Substitutions in an antibody against type-4 uracil-DNA glycosylase

The target was bacterial type-4 uracil-DNA glycosylase: MNAETHNMLNHKNTTKNQQAKLESLYKDYEQCSRCPLAQQGRKHIVFGQGNPQASLMFIGEAPGRDEDIHGIPFIGRAGQLLTKIIQAMNLTREQVYISNVVKCRPPNNRTPLPDERETCKKMLFAEIDIIQPKVICLLGATATQALLGNDMKISPTRGAFFTFRTILTMPTYHPAYLLRNPQAKKIVWEDMKKIMNVLGLSLPVKSGN

The starting antibody Fv, numbered sequentially along each chain, was: VH: EVKLHQSGAELVNPGASVKISCKAPGYFYFNQPFEWVKQRPGHGLEWIGEIKPLSGRTNYNEKFKDKATFTADTSSNTAYMQLSSLTSDDSAVYYCAKYSFFYWGQGTTVTVSS VL: DIELTQSPSSMYASLGERVTITCKASQDIDDVLNWFQQKPGKSPKTLIYHTDNLADGVPSRFSGSGSGQDYSLIISSLEFEDMGIYYCLQILEFPLTFGGGTKLELK

Predicted structure:
């Protein structure tokens, strides 16, 4: 039995309380029009999902086309790669929490504008306050800047631990970058192993499962 | 396993109403719509509509707007579909689905007797 | 409403055979098409989402392709457990609409 399983058993009652808080948060944003993205062609507002008491939270940039169509974060090609990374850590999507800085798809998948990011990250910060993860993994430059500062650059910061509101926080490359640059997959895996060490997870051995 | 749990089979008289439940386990994608689907024997699948459980907002297929009524109870992660004024055409298996149709209930058979 | 026409409505195929099932939309659905498998007495199971994304746990012999109005589900080498009915679904616009189904039987 690993530390993640033990934590889940001990927090059963508080999981319902945190889920109710996330429900209240998302209800407030279900028809959100606080920034211009609400009127620029989104099909869905793509909220975060996962374990309300997750020890590990992944934060990306914004929904892509697949995410917008299905209303599910990280479900397209980049999301499938993230799922495989989570599985390699001997975790499931249901055991972690997955969200984005911006919950509405920008037109043509452009990078969110600064005012869009600043407006929407209030919801992200509420998610973090409710979930209280042990580790945050920031996926790409937009997420890194949103939590750690606008002048933070992904390449020199990835793989190092920083602190966001007392929570250990590590930037790494976005899975979409890995689709274009497969050689960086080993680098991201080294970053994941550091996160696993902090969480007390054993490194996976390729066995018949 | 992450399957939705539907209420049991119903045998009902013409003109009656029936209410089918669909329970999602735990915190299983609590903010995703519940979808409802009809399947008559030897026929295909028909989308009845959906309900967003947090707000109660609904989207009905026009064919079913006078037949089906959706409600949801977020505290129990349960959605309900009421079918009214039942006729033999309403005899079918009814499914719920969630998470953009990645997860389905086991189906609820409704039989409208003569 | 967007109509989805599946072809063929039924077919027989041999083990190991390559099977192609098509789904034609009445208008451009911008690749927003899912494929499901339903075995007798069971609930539908998602195979493919957004034209060509293989759902988790689905064998790699399944694949999807298409664009615009024309979409295909392909089974590269038919296995016994692949018998059943296959449906396409568009989720671009309400009402969401299913194709009529394709029954796949062992020859």
């Amino acid at each position: 039995m690993n530390a993640e399983t033990h934590n889940m058993l001990n927090h059963k009652n508080t999981t319902k309380n945190q889920q109710a808080k996330l429900e209240s948060l998302y209800k407030d944003y279900e028809q959100c029009s606080r920034c211009p993205l609400a009127q620029q062609g989104r099909k869905h507002i793509v909220f975060g999902q996962g374990n309300p008491q997750a020890s590990l939270m992944f934060i990306g940039e914004a929904p892509g086309r697949d995410e917008d169509i299905h209303g599910i974060p990280f479900i397209g090609r980049a999301g499938q790669l993230l799922t495989k990374i989570i599985q390699a850590m001997n975790l499931t999507r249901e055991q972690v929490y997955i969200s984005n800085v911006v919950k509405c798809r920008p037109p043509n998948n452009r990078t969110p504008l600064p005012d869009e990011r600043e407006t929407c990250k209030k919801m992200l910060f509420a998610e973090i306050d409710i979930i209280q993860p042990k580790v945050i993994c920031l996926l790409g430059a937009t997420a890194t800047q949103a939590l750690l500062g606008n002048d933070m650059k992904i390449s020199p910061t990835r793989g190092a631990f920083f602190t966001f509101r007392t929570i250990l926080t590590m930037p790494t490359y976005h899975p979409a970058y890995l689709l274009r640059n497969p050689q960086a997959k080993k680098i991201v895996w080294e970053d994941m192993k550091k996160i696993m060490n902090v969480l007390g997870l054993s490194l996976p051995v390729k066995s018949g499962n | 396993e992450v399957k939705l749990h539907q209420s049991g089979a119903e045998l009902v008289n013409p003109g009656a109403s029936v209410k089918i439940s669909c329970k999602a386990p735990g915190y299983f994608y609590f903010n995703q719509p519940f979808e409802w689907v009809k399947q008559r024997p030897g026929h295909g699948l028909e989308w009845i509509g959906e309900i967003k459980p947090l707000s109660g907002r609904t989207n009905y297929n026009e064919k079913f707007k006078d037949k089906a009524t959706f409600t949801a109870d977020t505290s129990s992660n349960t959605a309900y579909m009421q079918l009214s004024s039942l006729t033999s055409d309403d005899s079918a298996v009814y499914y719920c689905a969630k998470y953009s149709f990645f997860y389905w209930g086991q189906g609820t058979t409704v039989t409208v007797s003569s | 409403d967007i109509e989805l026409t599946q072809s063929p409505s039924s077919m027989y195929a041999s083990l190991g055979e390559r099977v192609t099932i098509t789904c034609k939309a009445s208008q451009d659905i911008d690749d927003v098409l899912n494929w499901f498998q339903q075995k007798p007495g069971k609930s539908p199971k998602t195979l493919i989402y957004h034209t060509d994304n293989l759902a988790d746990g689905v064998p790699s012999r399944f694949s999807g392709s298409g664009s615009g109005q024309d979409y295909s589900l392909i089974i590269s080498s038919l296995e016994f457990e692949d018998m059943g009915i296959y449906y396409c679904l568009q989720i671009l616009e309400f009402p969401l609409t299913f194709g009529g189904g394709t029954k796949l039987e062992l020859k």

All structures and binding effects described here were predicted by computation, and none was measured.

The first trial changed heavy-chain serine 100 to glutamate and light-chain asparagine 53 to aspartate. The serine had hydrogen-bonded to target His70, and the asparagine to target Asp66. The pair was predicted to be very harmful, and the starting design remained the running best. The variant could not be placed reliably on the target. Repulsion between the new aspartate and Asp66 was plausible, as was crowding by the glutamate, but the two could not be separated.

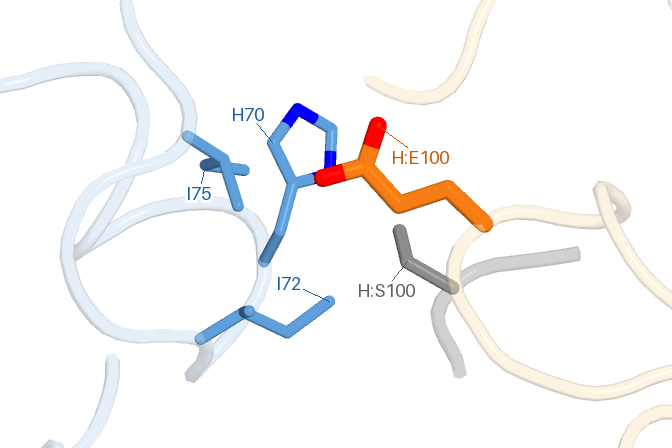
Heavy-chain serine 100 (gray) to glutamate (orange), with target His70, Ile72 and Ile75 in blue. Only one of the repeated predictions is pictured each time, with dashes for its possible hydrogen bonds; only those that persist from model to model count as bonds in the text.

Next, heavy-chain glycine 26 went to glutamine and heavy-chain phenylalanine 30 to arginine. The glycine had no steady partner, whereas the ring lay against Gln19, Leu22, Glu23 and Tyr26 on a target helix. These substitutions were predicted to impair binding severely. No dependable complex emerged, perhaps because a flexible, charged side chain replaced the nonpolar ring poorly.

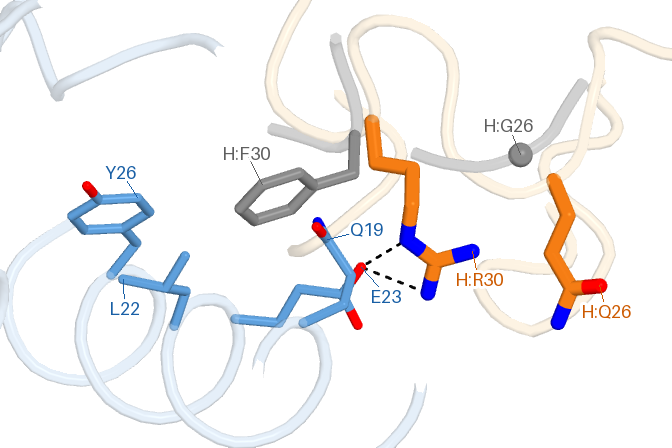
Heavy-chain phenylalanine 30 to arginine and glycine 26 to glutamine, with target Gln19, Leu22, Glu23 and Tyr26.

The third trial changed only heavy-chain leucine 54, which rested on target Glu23 and Tyr26, to phenylalanine. It was predicted to be highly damaging. The binding mode became uncertain, leaving no contacts to explain the loss.

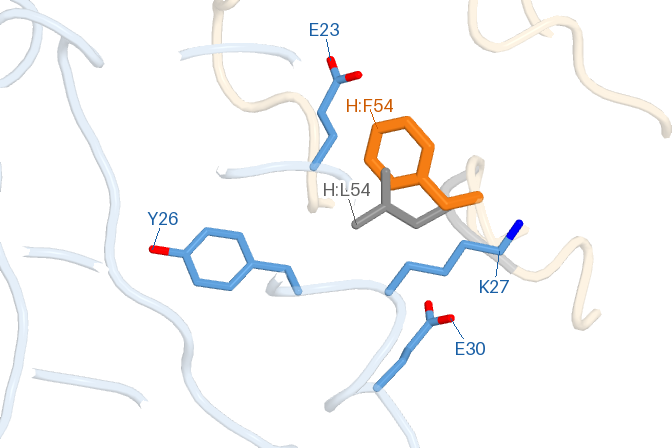
Heavy-chain leucine 54 to phenylalanine, near target Glu23, Tyr26, Lys27 and Glu30.

The fourth trial combined heavy-chain tyrosine 99 to valine with light-chain leucine 54 to histidine. The tyrosine had hydrogen-bonded to target Gln49 and touched Ile72, while the leucine's backbone bonded to target Gln80. The combination was predicted to be tolerated, without gain, and was not kept. Valine still reached Ile72, and histidine preserved the backbone bond, which needs no particular side chain. Heavy-chain Asn31 picked up a hydrogen bond to Gln49, possibly offsetting the one lost.

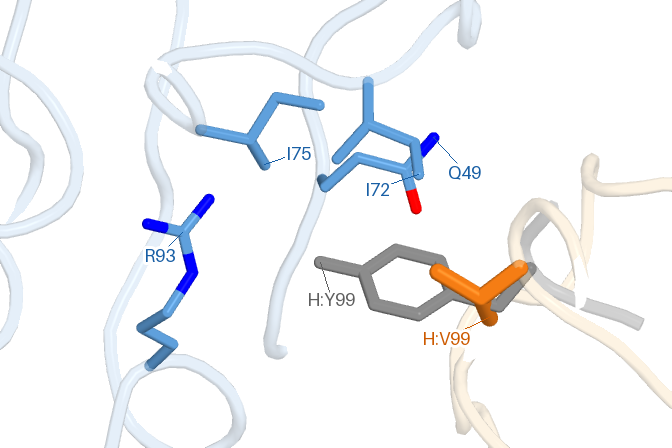
Heavy-chain tyrosine 99 to valine, with target Gln49, Ile72, Ile75 and Arg93.

Heavy-chain leucine 54 to proline then came with heavy-chain serine 100 to asparagine, the former altering the contact with target Glu23 and Tyr26 and the latter the bond to His70. Together they were predicted to be harmful. Asparagine kept the His70 bond, while proline met target Tyr26 and Lys27. Nearby, heavy-chain Arg57 exchanged its hydrogen bond to target Gln31 for a salt bridge with Glu30. Proline's restricted backbone may have resettled the loop unfavorably, though the asparagine could also have contributed.

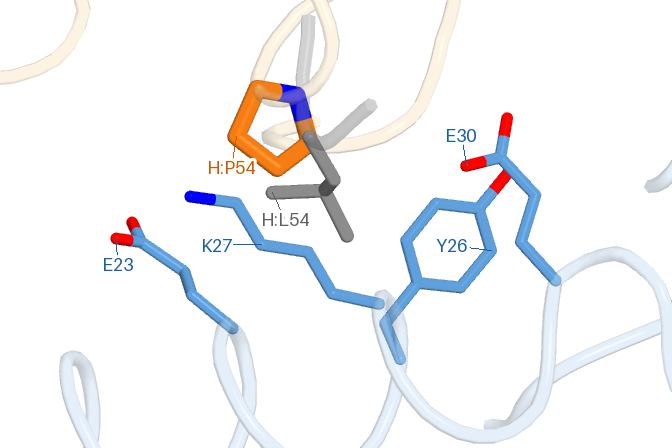
Heavy-chain leucine 54 to proline, beside target Glu23, Tyr26, Lys27 and Glu30.

In the sixth trial, heavy-chain asparagine 31, which touched target Tyr26, went to glutamine, and heavy-chain tyrosine 99, the partner of target Gln49 and Ile72, went to leucine. Binding was predicted to be greatly impaired, and no trustworthy arrangement was found. Losing the tyrosine had been tolerated when Asn31 bonded to Gln49, so replacing both may have removed that fallback.

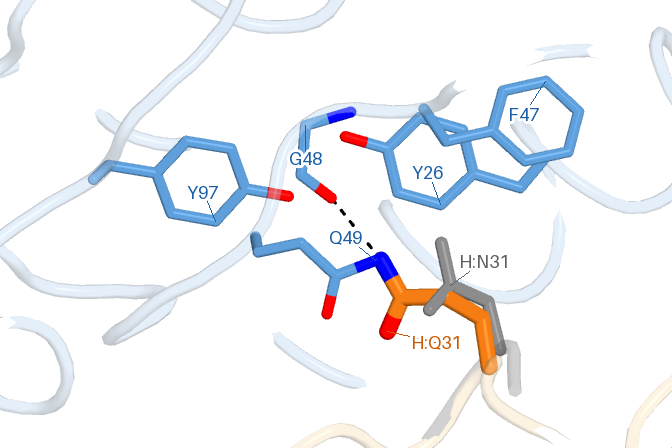
Heavy-chain asparagine 31 to glutamine, with target Tyr26, Phe47, Gly48, Gln49 and Tyr97.

The seventh trial changed heavy-chain phenylalanine 30 to glutamine, taking the ring away from target Gln19, Leu22, Glu23 and Tyr26. This alone was predicted to be very damaging. As with arginine, the antibody had no well-defined position. Both results suggested that this helix face needed a large nonpolar partner.

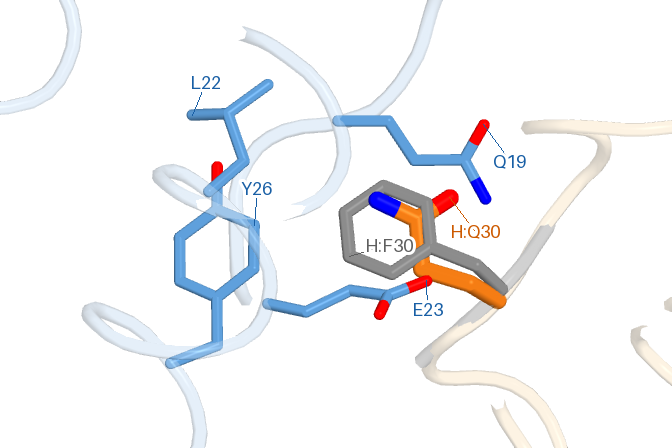
Heavy-chain phenylalanine 30 to glutamine, against target Gln19, Leu22, Glu23 and Tyr26.

Heavy-chain leucine 54 to phenylalanine returned, now with light-chain tyrosine 49 to histidine. The leucine had contacted target Glu23 and Tyr26. The tyrosine, a framework residue, had leaned on target His70 and Ile75 and hydrogen-bonded to the Ile75 backbone and Gln80. The pair was predicted to impair binding. Histidine retained the Ile75 contact and the Gln80 bond but lost His70 and the backbone bond, probably through shorter reach. Phenylalanine here kept leucine's partners, so its earlier result was not clearly a matter of fit.

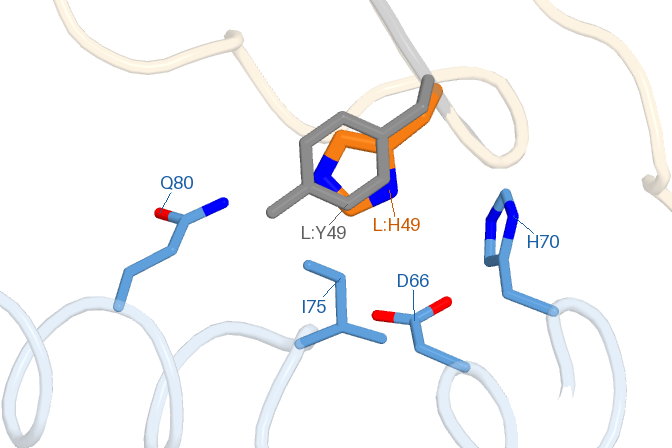
Light-chain tyrosine 49 to histidine, with target Asp66, His70, Ile75 and Gln80.

The ninth trial took heavy-chain asparagine 31, beside target Tyr26, to aspartate, and light-chain isoleucine 91, against target Ile69 and His70, to phenylalanine. It was predicted to be harmful, leaving the starting design still the running best. Phenylalanine reached the same residues, but aspartate held no steady contact, and heavy-chain Ser55 and Arg57 lost their hydrogen bonds to target Glu30 and Gln31. Either the new charge or the added bulk might have shifted the heavy-chain loops.

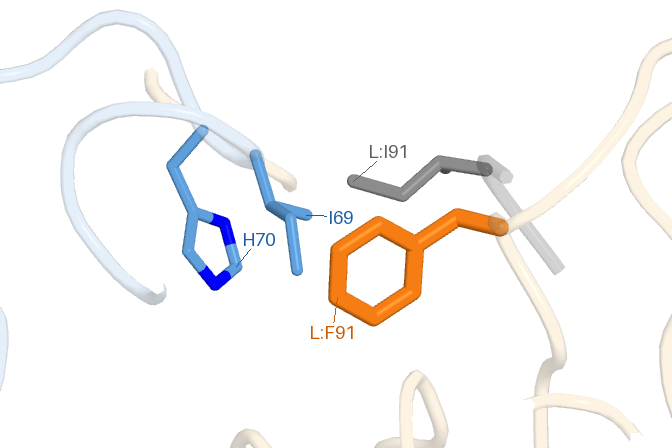
Light-chain isoleucine 91 to phenylalanine, beside target Ile69 and His70.

The tenth trial changed light-chain valine 32, which touched target Ile69, to serine. This was predicted to improve binding, and the variant became the running best. Serine touched Ile69 too, so that contact did not explain the gain. A smaller, polar side chain may simply have sat more comfortably there.

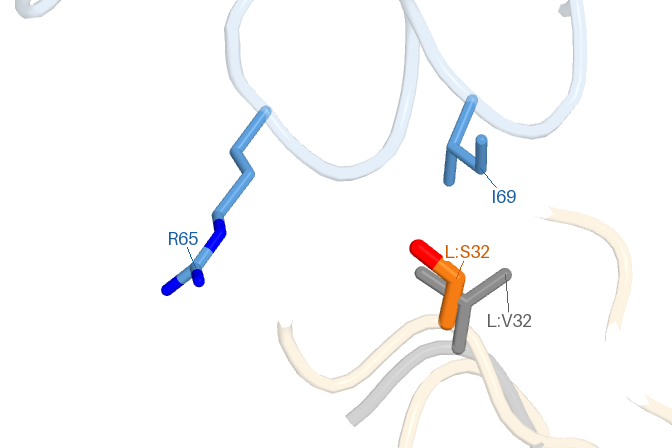
Light-chain valine 32 to serine, with target Arg65 and Ile69.

On that background, light-chain aspartate 31 went to asparagine and light-chain serine 32 back to valine. The aspartate had formed a salt bridge with target Arg65, and the serine had met Ile69. The substitutions were predicted to be damaging, so Ser32 stayed. Valine still touched Ile69, but the neutral asparagine made no lasting contact. Losing the charge pair may have mattered, although the reversion alone could have accounted for the result.

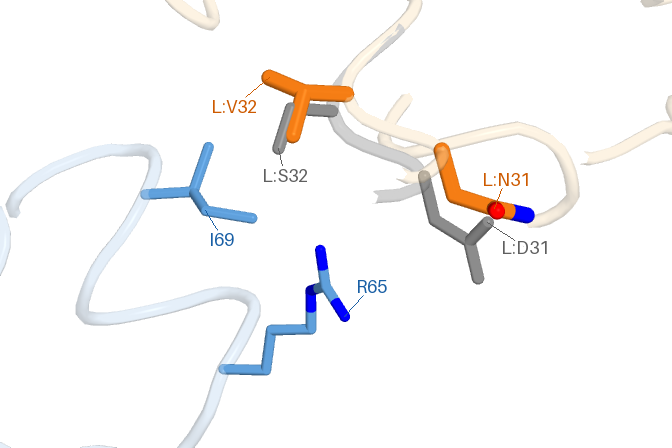
Light-chain serine 32 to valine and aspartate 31 to asparagine, with target Arg65 and Ile69.

The twelfth trial changed heavy-chain glutamine 32 to leucine and heavy-chain serine 55 to glutamine. The old residues had hydrogen-bonded to the target's Gly71 backbone and Glu30, respectively. This was predicted to be severely harmful. Leucine lay against target Ile72 and the new glutamine against Glu30, with neither bond preserved. Heavy-chain Tyr99 switched its hydrogen bond from target Gln49 to Arg93, and heavy-chain Lys52 lost contact with Glu30. Mere contact apparently could not replace well-aligned polar bonds, though neither substitution was tested alone.

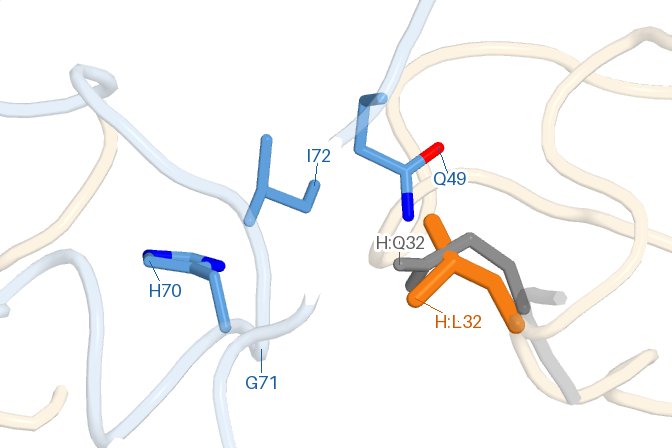
Heavy-chain glutamine 32 to leucine, near target Gln49, His70, Gly71 and Ile72.

Light-chain serine 32, the neighbor of target Ile69, then went to glutamate. The substitution was predicted to impair binding sharply, and the complex could not be modelled with confidence. A long, charged side chain beside isoleucine was probably costly, consistent with a site that preferred small, neutral serine even to valine.

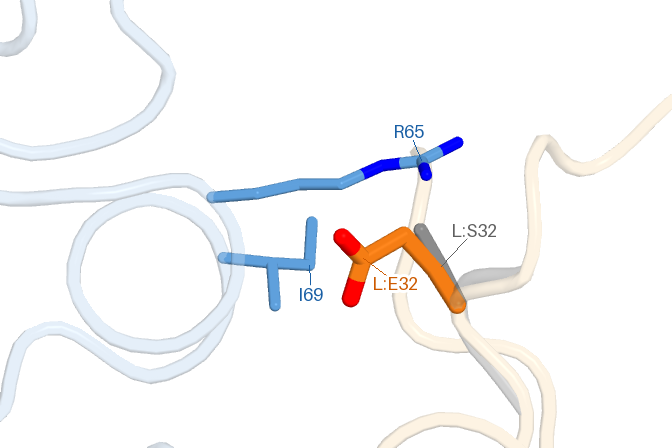
Light-chain serine 32 to glutamate, overlaid on the earlier design's pose, with target Arg65 and Ile69.

The fourteenth trial paired heavy-chain lysine 52 to leucine with light-chain leucine 54 to valine. The lysine had rested against target Glu30, while the leucine only grazed target Gln80. The pair was predicted to be highly damaging and gave no reliable binding geometry. Removing a positive charge beside Glu30 was one possible cause, but an effect of valine on its loop could not be excluded.

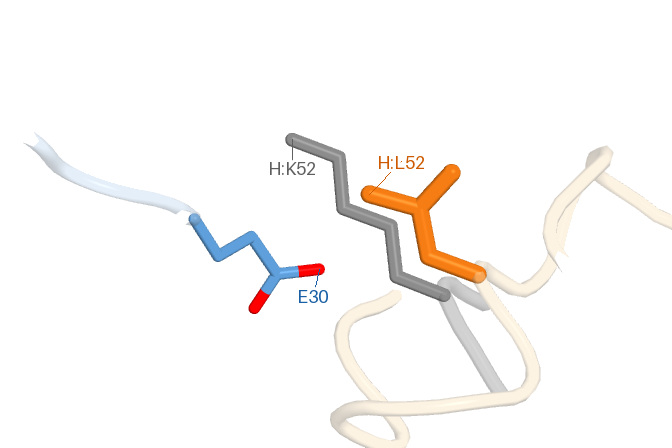
Heavy-chain lysine 52 to leucine, beside target Glu30.

Light-chain histidine 50 to asparagine followed. The histidine had contacted target Arg65, Asp66 and Ile69, hydrogen-bonding to Asp66. Predicted to be advantageous, the substitution joined Ser32 in the running best. Asparagine kept the Asp66 bond and the Ile69 contact, and touched target His70 instead of Arg65. Elsewhere, heavy-chain Phe28 reached target Gln49, and light-chain Asp30 lost its salt bridge with Arg65. The compact amide may have fitted this helix better while supplying the same hydrogen bond.

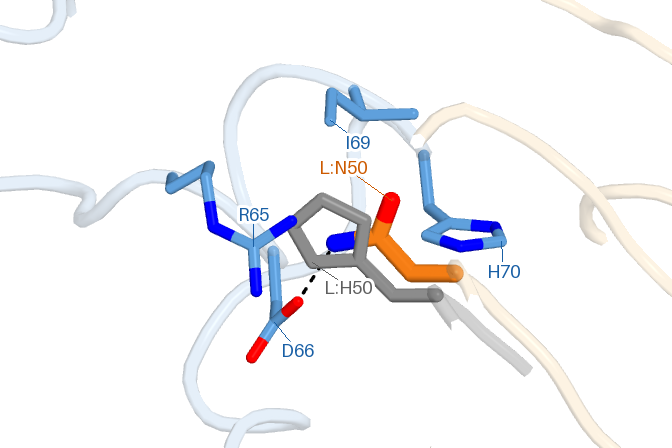
Light-chain histidine 50 to asparagine, with target Arg65, Asp66, Ile69 and His70.

The sixteenth trial changed heavy-chain tyrosine 27 to lysine and light-chain asparagine 53 to leucine. The tyrosine had lain against target Asn51 and Pro52, and the asparagine had hydrogen-bonded to target Asp66 and Gln80. The pair was predicted to be helpful, and both were kept. Lysine contacted target Gln19, leucine settled against target Gly76 and Arg77, and the light-chain Leu54 backbone regained its bond to Gln80. Leucine's nonpolar contact may have outweighed the lost hydrogen bonds, but the gain could not be assigned to either substitution.

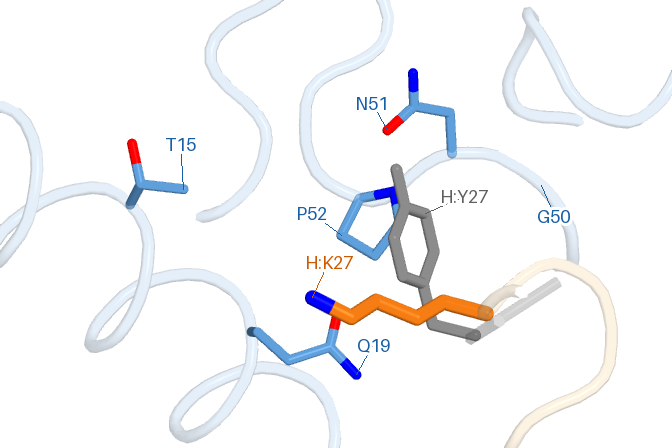
Heavy-chain tyrosine 27 to lysine, with target Thr15, Gln19, Gly50, Asn51 and Pro52.

That design was the best overall, carrying heavy-chain Lys27 and light-chain Ser32, Asn50 and Leu53. Its interface was modelled confidently, and it was predicted to bind far better than the start. Its sequence was: VH: EVKLHQSGAELVNPGASVKISCKAPGKFYFNQPFEWVKQRPGHGLEWIGEIKPLSGRTNYNEKFKDKATFTADTSSNTAYMQLSSLTSDDSAVYYCAKYSFFYWGQGTTVTVSS VL: DIELTQSPSSMYASLGERVTITCKASQDIDDSLNWFQQKPGKSPKTLIYNTDLLADGVPSRFSGSGSGQDYSLIISSLEFEDMGIYYCLQILEFPLTFGGGTKLELK

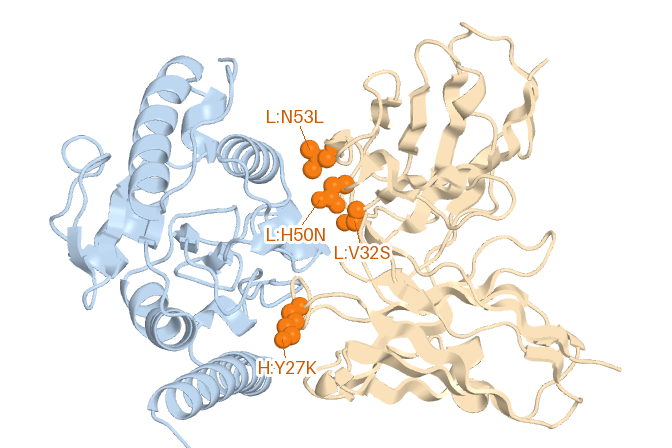
The whole final complex, with the target pale blue, the binder pale orange and the side chains that differ from the start as orange spheres.

On the heavy-chain side, the predictions favored nonpolar cover for the target helix bearing Leu22, Glu23 and Tyr26, with an aromatic ring at position 30 and leucine at 54. Polar partners lay alongside: heavy-chain Lys52, Ser55 and Arg57 around target Glu30 and Gln31, heavy-chain Asn31 and Gln32 for the target backbone at Gly48 and Gly71, and heavy-chain Ser100 for target His70. Heavy-chain Tyr99 met target Gln49 and Ile72, although valine was tolerated there in one pairing.

On the light-chain side, they favored small, neutral, polar residues at 32 and 50 against the target's Asp66, Ile69 and His70, with isoleucine at 91 and tyrosine at 49, the latter reaching target Ile75 and Gln80. Light-chain Asp30 and Asp52 paired with target Arg65 and Arg77, and light-chain Leu53 was favored together with heavy-chain Lys27. The clearest things to avoid were a polar residue at heavy-chain 30, phenylalanine at heavy-chain 54 and glutamate at light-chain 32. New acidic residues at heavy-chain 31 or 100 or light-chain 53 were also disfavored, though only paired substitutions supported that.